The surface this binder covers is a helical face of TnpV, a protein from Pseudoflavonifractor, where charged side chains mingle with nonpolar ones. The binder is a nanobody, numbered sequentially along its chain, with binding loops CDR1, CDR2 and CDR3.

Target: MQPLTTREGTGYVLSPERYDAGVNRLGALERMWADLEARQAAIPGELQALREAGKEKTVKFRELMAEKLTNAAILSALERAERWG

Starting nanobody: QVQLQESGGGLVQAGGSLRLSCAVSGSISSNVDFDWYRQAPGKQRELVASLFSDGSTKYADSVKGRFTITRDNAKNTVYLQMNSLKPEDTAVYYCHAPDWDTDTGRVGYKYWGQGTQVTVSS

Folding the sequences together gives this model.
């Protein structure tokens, strides 16, 4: 990934020729973050529905568990970058 | 539901040591981070230390080399060992767990305990 920003003091700056690319990259990252949070909020209900249907030993159940773990790791990395950034 | 409760604060002379504890109630995954924050009067809350889920750590420059964050899974407790304390370390210290809990499927821990006061006299 090629950076669009340059560190300046305790913050970051973006040159004028990179402005549109910077805004678009930020927008895409913000959408991805929001989609991950929404997905993580929805998965517990989907898992519970499968449990109530007696389908805890299915491929679908295992795939949802794996998706939940993957999304949590991504959100964790995003949150670390934001709070220490 | 996971809850965090801080303890171990108190009054200590400069150069002294304290160990703060953060008792974690409920079941948690080993895949969560733990943070310590502090807030001095009239200042913004600042991140002091993180213990990441992979066991690695990060510290604010102001405390690096003096503070150590650790975890005891058997006691379900996170610690902050504070050595060589300075008057500038005087603050209320908060434990925080900012990550999504993978075992419950919930989006992150979003709450702060009441904190524990650390006062370092000169």
């Amino acid at each position: 990934m090629q950076p669009l920003t340059t560190r300046e003091g305790t913050g970051y700056v973006l040159s004028p020729e990179r402005y549109d690319a910077g805004v678009n990259r930020l927008g895409a990252l913000e959408r991805m973050w929001a989609d991950l949070e929404a997905r993580q909020a929805a998965i517990p209900g989907e898992l519970q529905a499968l449990r109530e249907a007696g389908k805890e030993k299915t491929v679908k159940f295992r795939e949802l568990m794996a998706e939940k773990l993957t999304n949590a790791a991504i959100l964790s990395a995003l949150e670390r970058a934001e709070r220490w950034g | 539901q996971v809850q965090l409760q801080e303890s171990g604060g108190g009054l200590v002379q400069a150069g002294g040591s304290l160990r703060l504890s953060c008792a974690v109630s409920g079941s948690i995954s080993s895949n969560v981070d733990f943070d310590w924050y502090r807030q001095a009067p009239g200042k913004q809350r600042e991140l002091v230390a993180s213990l990441f889920s992979d066991g690695s750590t990060k510290y604010a420059d102001s405390v690096k080399g003096r503070f150590t964050i650790t975890r005891d899974n058997a006691k379900n407790t996170v610690y902050l060992q504070m050595n060589s304390l300075k008057p500038e370390d005087t603050a209320v210290y908060y434990c925080h767990a900012p990550d999504w809990d993978t075992d419950t499927g919930r989006v992150g821990y979003k709450y702060w305990g009441q904190g524990t006061q650390v006062t370092v006299s000169s």

Every structure and outcome here is computed, with no affinity ever measured. Each design is compared with the template, the best design so far, which changes only where stated. Substitutions are always in the nanobody, and the residues it touches belong to the target.

Problem: F52 in CDR2 rests against the target's R80 and W84. In CDR3, P98 grazes E79 and R83, and D99 has no steady partner. Would F52N+P98E+D99I likely compromise the binder's hold?

Solution: Yes, the predicted hold weakens, and no reliable pose emerges. Asparagine may be too small and polar to replace the ring, though any of the three could be responsible.

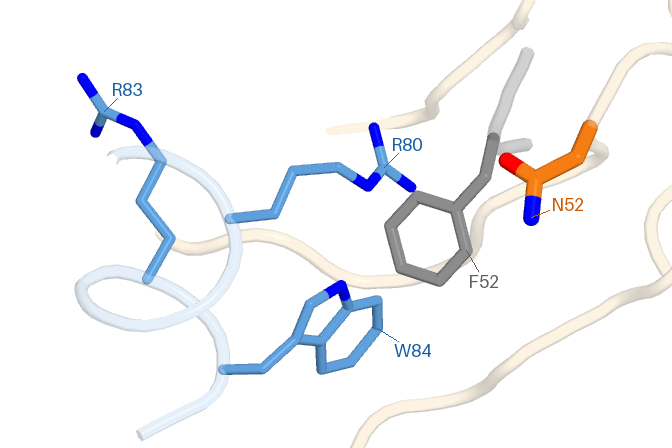
F52N near R80, R83 and W84, with the old side chain gray, the new one orange and target residues blue. Throughout, dashed lines are the polar contacts of just the one model drawn; the discussion ignores those that don't recur across predictions.

Problem: S50 in CDR2 hydrogen-bonds to W84 and sits against it. Is binding lost with S50K+P98Y+D99Y?

Solution: Yes, predicted binding declines sharply, leaving the pose uncertain. A long, positive lysine probably suits this arginine-rich corner poorly.

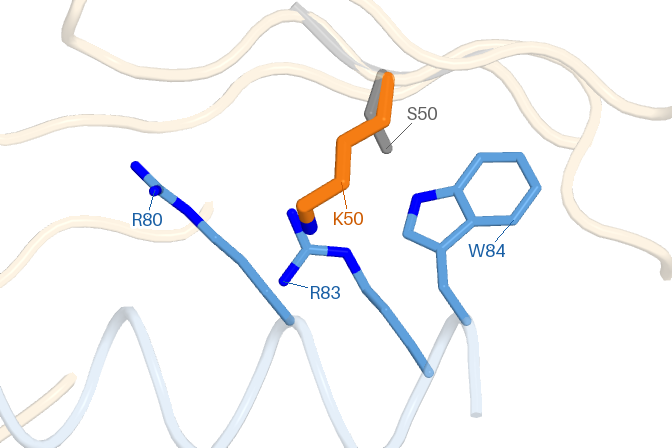
S50K overlaid near R80, R83 and W84.

Problem: N31 in CDR1 has no steady contact, while W100 in CDR3 leans on Q40. Is N31F+W100Y favourable or unfavourable?

Solution: Favourable in the prediction, and this becomes the template. Y100 hydrogen-bonds to E37 and lies against L75, S76 and E79, suggesting that a slimmer side chain fits better here. F31 finds no steady partner, but its contribution can't be separated out.

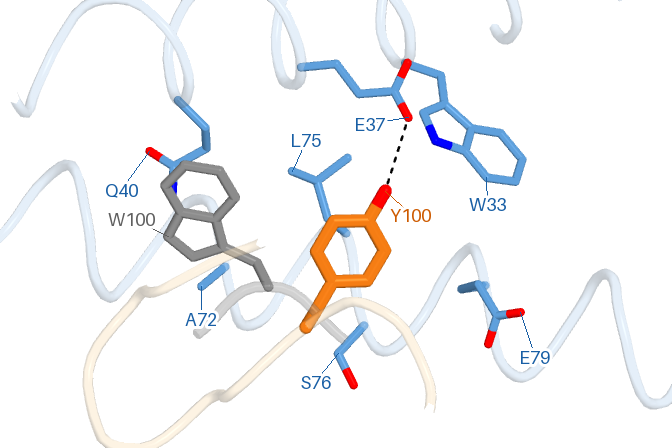
W100Y among E37, Q40, L75, S76 and E79.

Problem: D33 in CDR1 forms salt bridges with R80 and R83, P98 now rests on R83, and D101 brushes A72. Should we worry about D33W+P98D+D101V?

Solution: Yes, binding is predicted to worsen, with no dependable pose. Tryptophan cannot balance the arginines' charge as D33 does, which is one plausible cause.

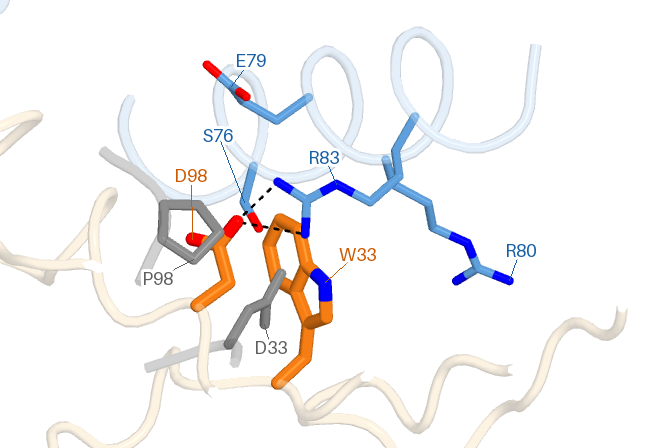
D33W and P98D near E79, R80 and R83.

Problem: D35 in CDR1 pairs with R83, Y59 in CDR2 skims W84, and Y100 bonds to E37. Would D35S+Y59W+Y100F loosen the hold?

Solution: Yes, the modelled hold is far weaker and the pose unresolved. A carboxylate and a hydroxyl disappear together, so losing either polar link could contribute.

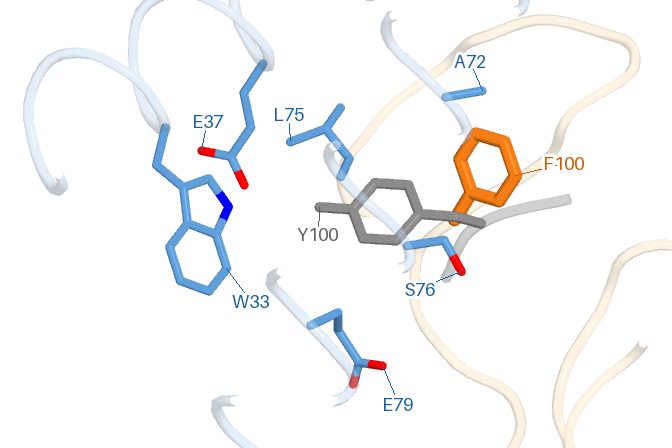
Y100F near E37, L75, S76 and E79.

Problem: F52 covers R80 and W84, P98 meets R83, and Y100 reaches from E37 to E79. Is binding lost with F52Y+P98I+Y100M?

Solution: No, predicted binding improves, and all three carry forward. Y52 keeps R80 and hydrogen-bonds to W84, while I98 touches E79 and R83. M100 lies along A72, L75, S76 and E79, its backbone bonding to Q40. F31 also settles onto L69 and A72. Flexible methionine may follow the helix more closely than a ring, though the credit is shared.

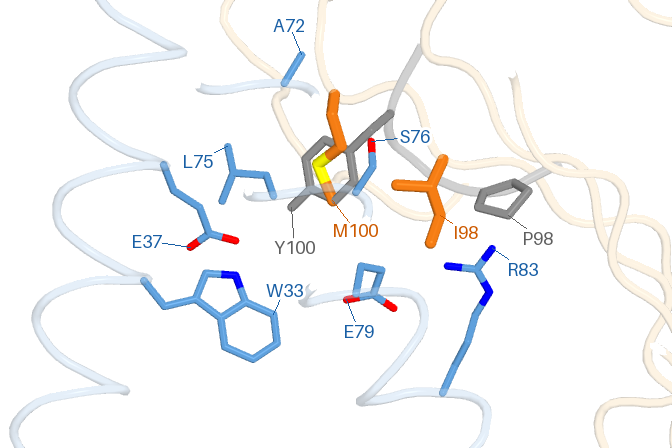
Y100M and P98I beside A72, L75, S76, E79 and R83.

Problem: D33 engages both arginines, S50 bonds to W84, and S53 in CDR2 bonds to R80. How does D33Y+S50I+S53E affect binding?

Solution: The prediction is strongly unfavourable, with no trustworthy pose. Glutamate might seem a natural partner for R80, but it apparently cannot offset disturbing this polar network.

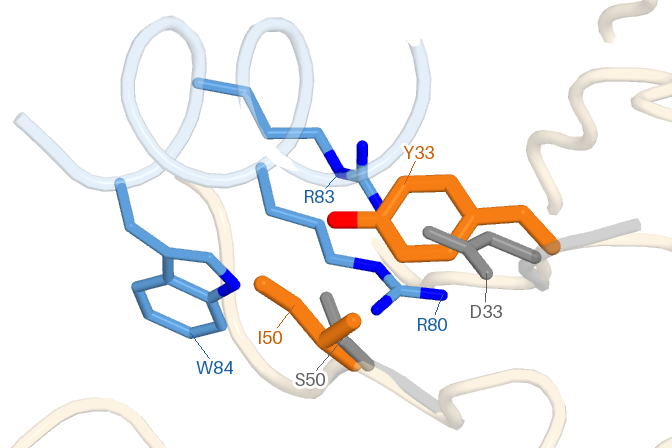
D33Y and S50I overlaid near R80, R83 and W84.

Problem: In CDR3, G105 grazes A41, V107 rests on Q40 and A41, and G108 has no steady partner. Might G105D+V107P+G108Y wreck binding?

Solution: No, it is predicted to enhance binding, and becomes the template. Y108 hydrogen-bonds to E37 and E79 and lies against L75 and E79. P107 meets E37, while D105 stays peripheral. Tyrosine offers this mixed patch both a ring and a hydroxyl, and adding proline while removing glycines may steady the loop.

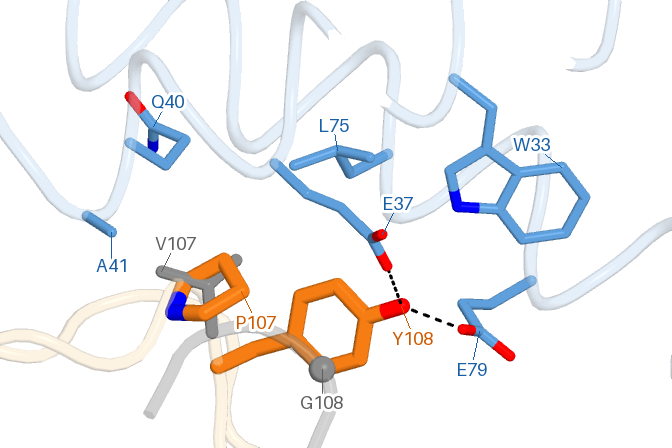
V107P and G108Y near E37, Q40, L75 and E79.

Problem: D54 in CDR2 and Y109 in CDR3 lack steady contacts, and Y59 only skims W84. Would D54N+Y59A+Y109E compromise the hold?

Solution: Yes, the computed hold weakens. The new residues stay on the sidelines, yet F31 loses A72, A73 and S76 as CDR3 picks up contacts with E79 and Q40. The effect looks indirect, perhaps through loop shape.

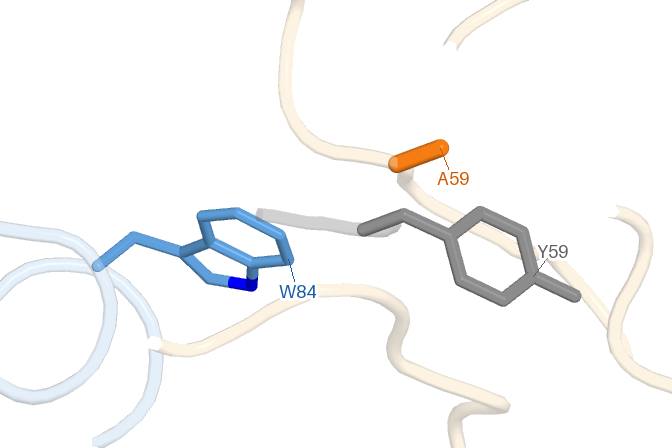
Y59A beside W84.

Problem: I98 rests on R83, and M100 on A72, L75 and S76. Is binding lost with I98P+M100W?

Solution: Yes, restoring these starting residues cuts predicted binding sharply. P98 has no steady contact, W100 only brushes A72, and F31 loses its patch. The two aliphatic side chains probably help seat CDR1 as well as their own loop.

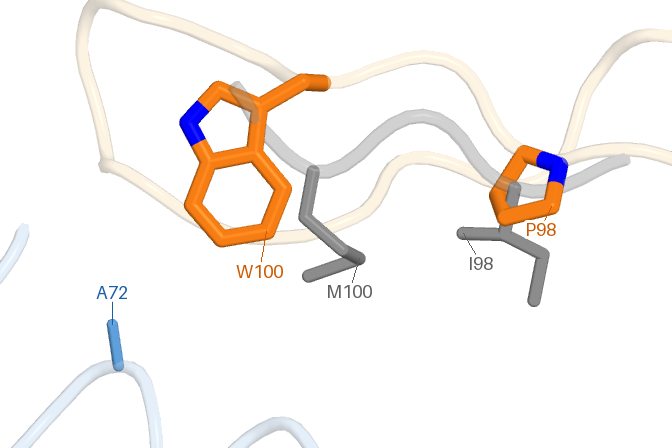
M100W and I98P overlaid, with the target's A72.

Problem: Y52 leans on R80, I98 on R83, and T102 makes a backbone hydrogen bond with K68. Is Y52D+I98Y+T102R favourable or unfavourable?

Solution: Very unfavourable in the model, which settles on no clear pose. Losing the ring at 52, crowding 98 and putting a positive charge near K68 are all possible causes.

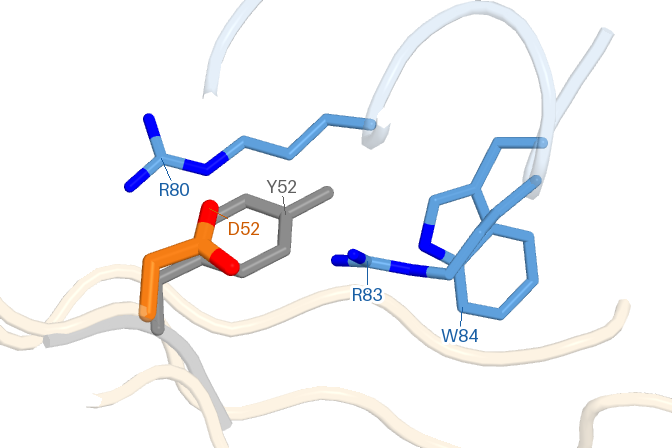
Y52D near R80, R83 and W84.

Problem: F31 covers A72, A73 and S76, Y59 skims W84, and T104 grazes Q40, A41 and P44. Is F31S+Y59L+T104I cause for concern?

Solution: Yes, predicted binding is much worse. S31 makes no steady contact, while L59 and I104 scarcely reach the target. The binder shifts, breaking the salt bridge from its D103 to K68, though D105 finds R51. Small target residues leave a flat surface that a ring probably covers better than serine.

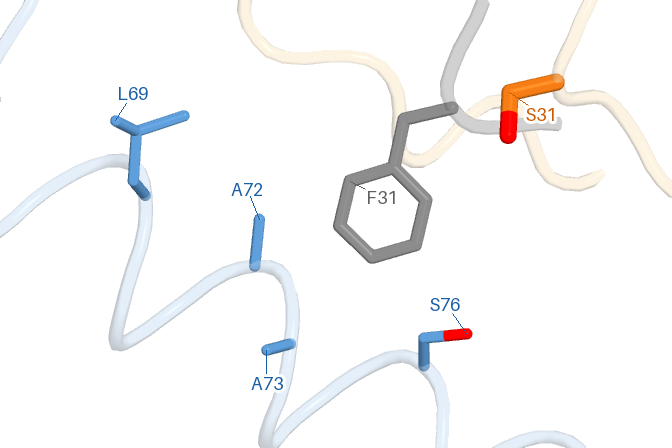
F31S near L69, A72, A73 and S76.

Problem: D54 has no steady partner, and T104 sits lightly near Q40, A41 and P44. Would D54N+T104G weaken the hold?

Solution: Unlikely; the predicted hold stays about the same, as does the template. Both positions remain marginal, and I98 gains E79 as Y108 loses some packing. This hints that Y59A or Y109E, more than D54N, caused the earlier decline.

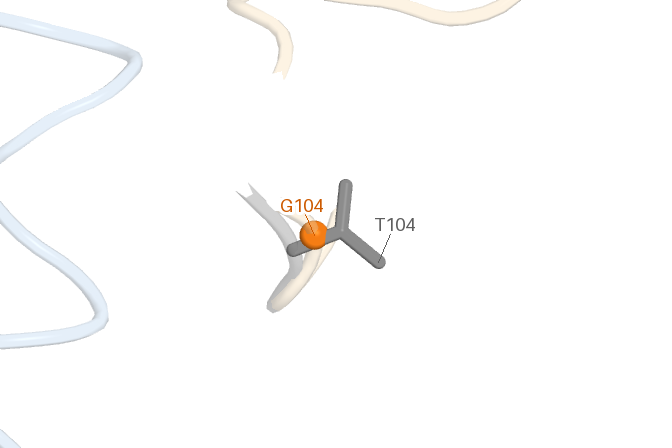
T104G, with no target residue close enough to draw.

Problem: D35 lies against R83 in a salt bridge, and T104 is at the rim. Is binding lost with D35E+T104L?

Solution: Yes, predicted binding declines. E35 keeps the salt bridge, L104 only brushes A41 and P44, and Y108 leaves L75. These contacts don't clearly explain the drop.

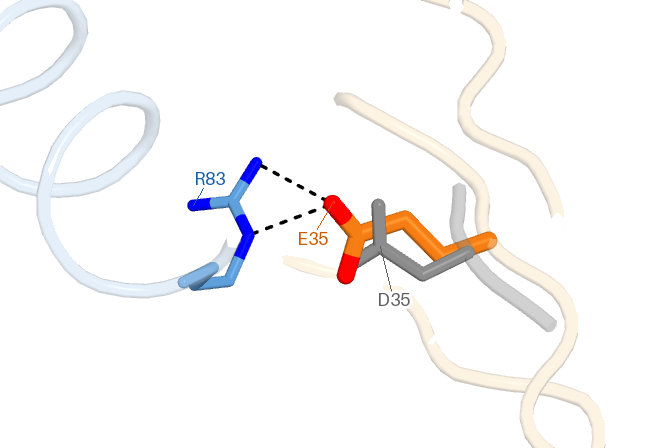
D35E beside R83.

Problem: S50 bonds to W84, I98 rests on R83, and D101 now pairs with K68. Does S50G+I98A+D101E help or hurt?

Solution: It hurts predicted binding badly, and the pose is uncertain. Glutamate preserves the charge, so suspicion falls on trimming two side chains that support R83 and W84.

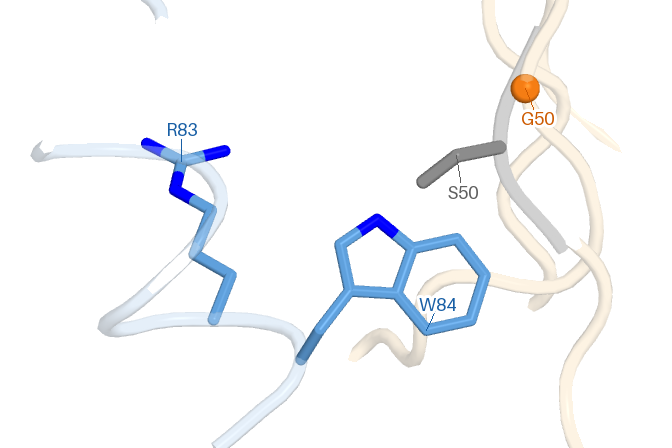
S50G near R83 and W84.

Problem: Y59 skims W84, and D101 forms a salt bridge with K68. Should Y59E+D101Y worry us?

Solution: No, it seems to leave predicted binding alone, and the template stays. E59 remains peripheral, Y101 lies against K68 and L69, and Y108 loses L75 and E79. New packing may compensate for the lost charge pair.

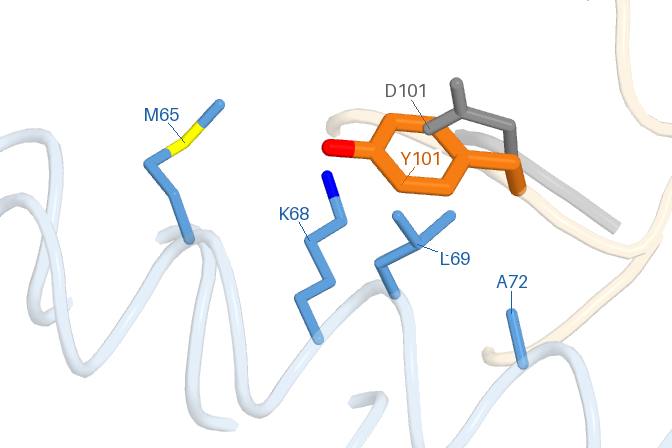
D101Y near M65, K68, L69 and A72.

Problem: D35 and I98 both meet R83, while D103 in CDR3 pairs with K68. Would D35E+I98W+D103W compromise the hold?

Solution: Yes, severely in the prediction, with no convincing pose. Two larger side chains may crowd R83 just as a salt bridge to K68 disappears.

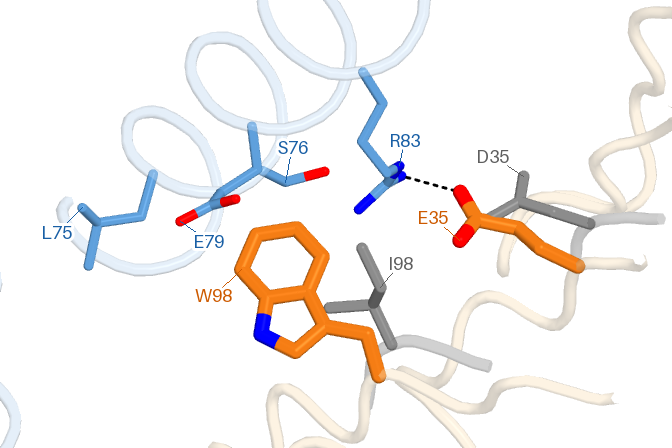
I98W and D35E near S76, E79 and R83.

Problem: K58 in CDR2 rests on W84, and P107 on E37. Is binding lost with K58S+P107S?

Solution: Yes, predicted binding falls steeply. S58 still touches W84, but S107 only grazes Q40 and A41. Y108 picks up packing against E37, while D103 parts from K68. Proline may be holding CDR3 in shape, although K58S could contribute too.

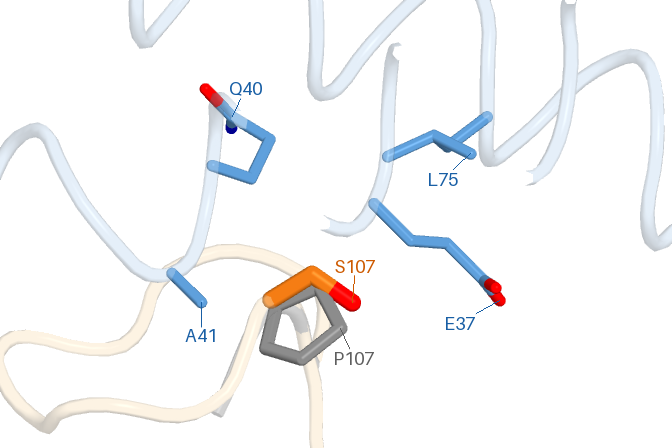
P107S near E37, Q40, A41 and L75.

Problem: D33 bridges R80 and R83, Y59 skims W84, and D103 pairs with K68. Is D33Y+Y59F+D103Y favourable or unfavourable?

Solution: Strongly unfavourable, as modelled. The binder shifts: Y33 bonds to S76 instead, Y103 only brushes M65 and K68, F59 stays marginal, and F31 loses its patch. Removing charged anchors at both ends of the site probably lets the nanobody slide.

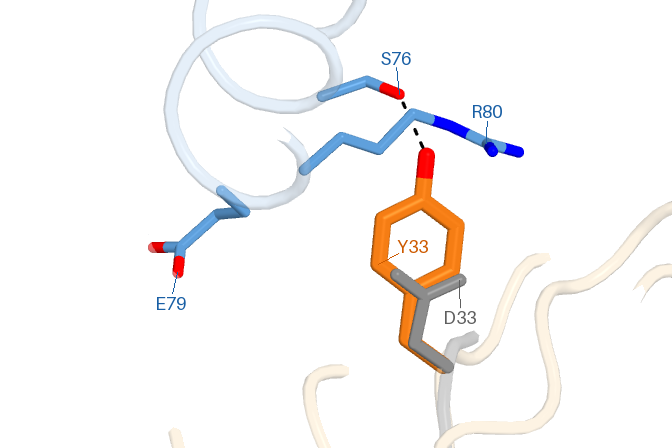
D33Y overlaid near S76, E79 and R80.

The best design combines N31F+F52Y+P98I+W100M+G105D+V107P+G108Y. It is predicted to bind far better than the start, with moderate confidence in its interface.

Final nanobody: QVQLQESGGGLVQAGGSLRLSCAVSGSISSFVDFDWYRQAPGKQRELVASLYSDGSTKYADSVKGRFTITRDNAKNTVYLQMNSLKPEDTAVYYCHAIDMDTDTDRPYYKYWGQGTQVTVSS

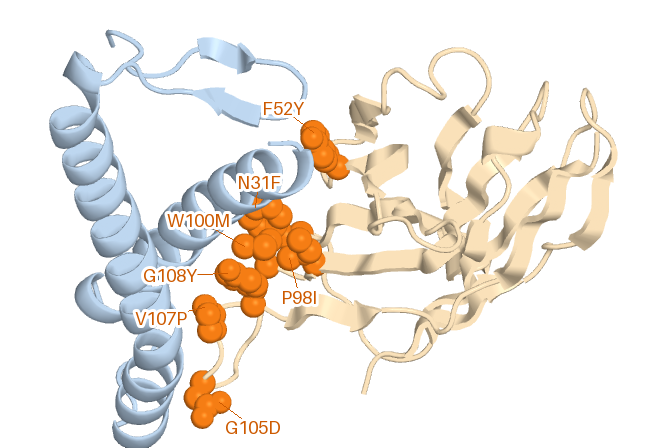
The final complex, with the target pale blue, the binder pale orange and the substituted side chains as orange spheres.

So what does TnpV want? The predictions favour acidic anchors at both ends of the site: the binder's D33 and D35 against the target's R80 and R83, and D103 against K68. Around R80 and W84, they favour a small polar S50 and an aromatic ring at 52, with L47 and K58 also covering W84.

Between the anchors, they favour close packing: F31 over the alanines, a medium-sized I98 against R83, and a flexible M100 along A72, L75 and S76. P107 and Y108 suit the patch around E37 and E79, where the binder's K110 adds a salt bridge. Positions 54, 59, 101 and 104 tolerate some changes.

The predictions argue against replacing the anchoring aspartates, resizing S50, putting bulky rings at 98 or tryptophan at 100, and swapping F31 or P107 for serine. Because the substitutions come in groups, these patterns are firmer than the verdict on any single residue.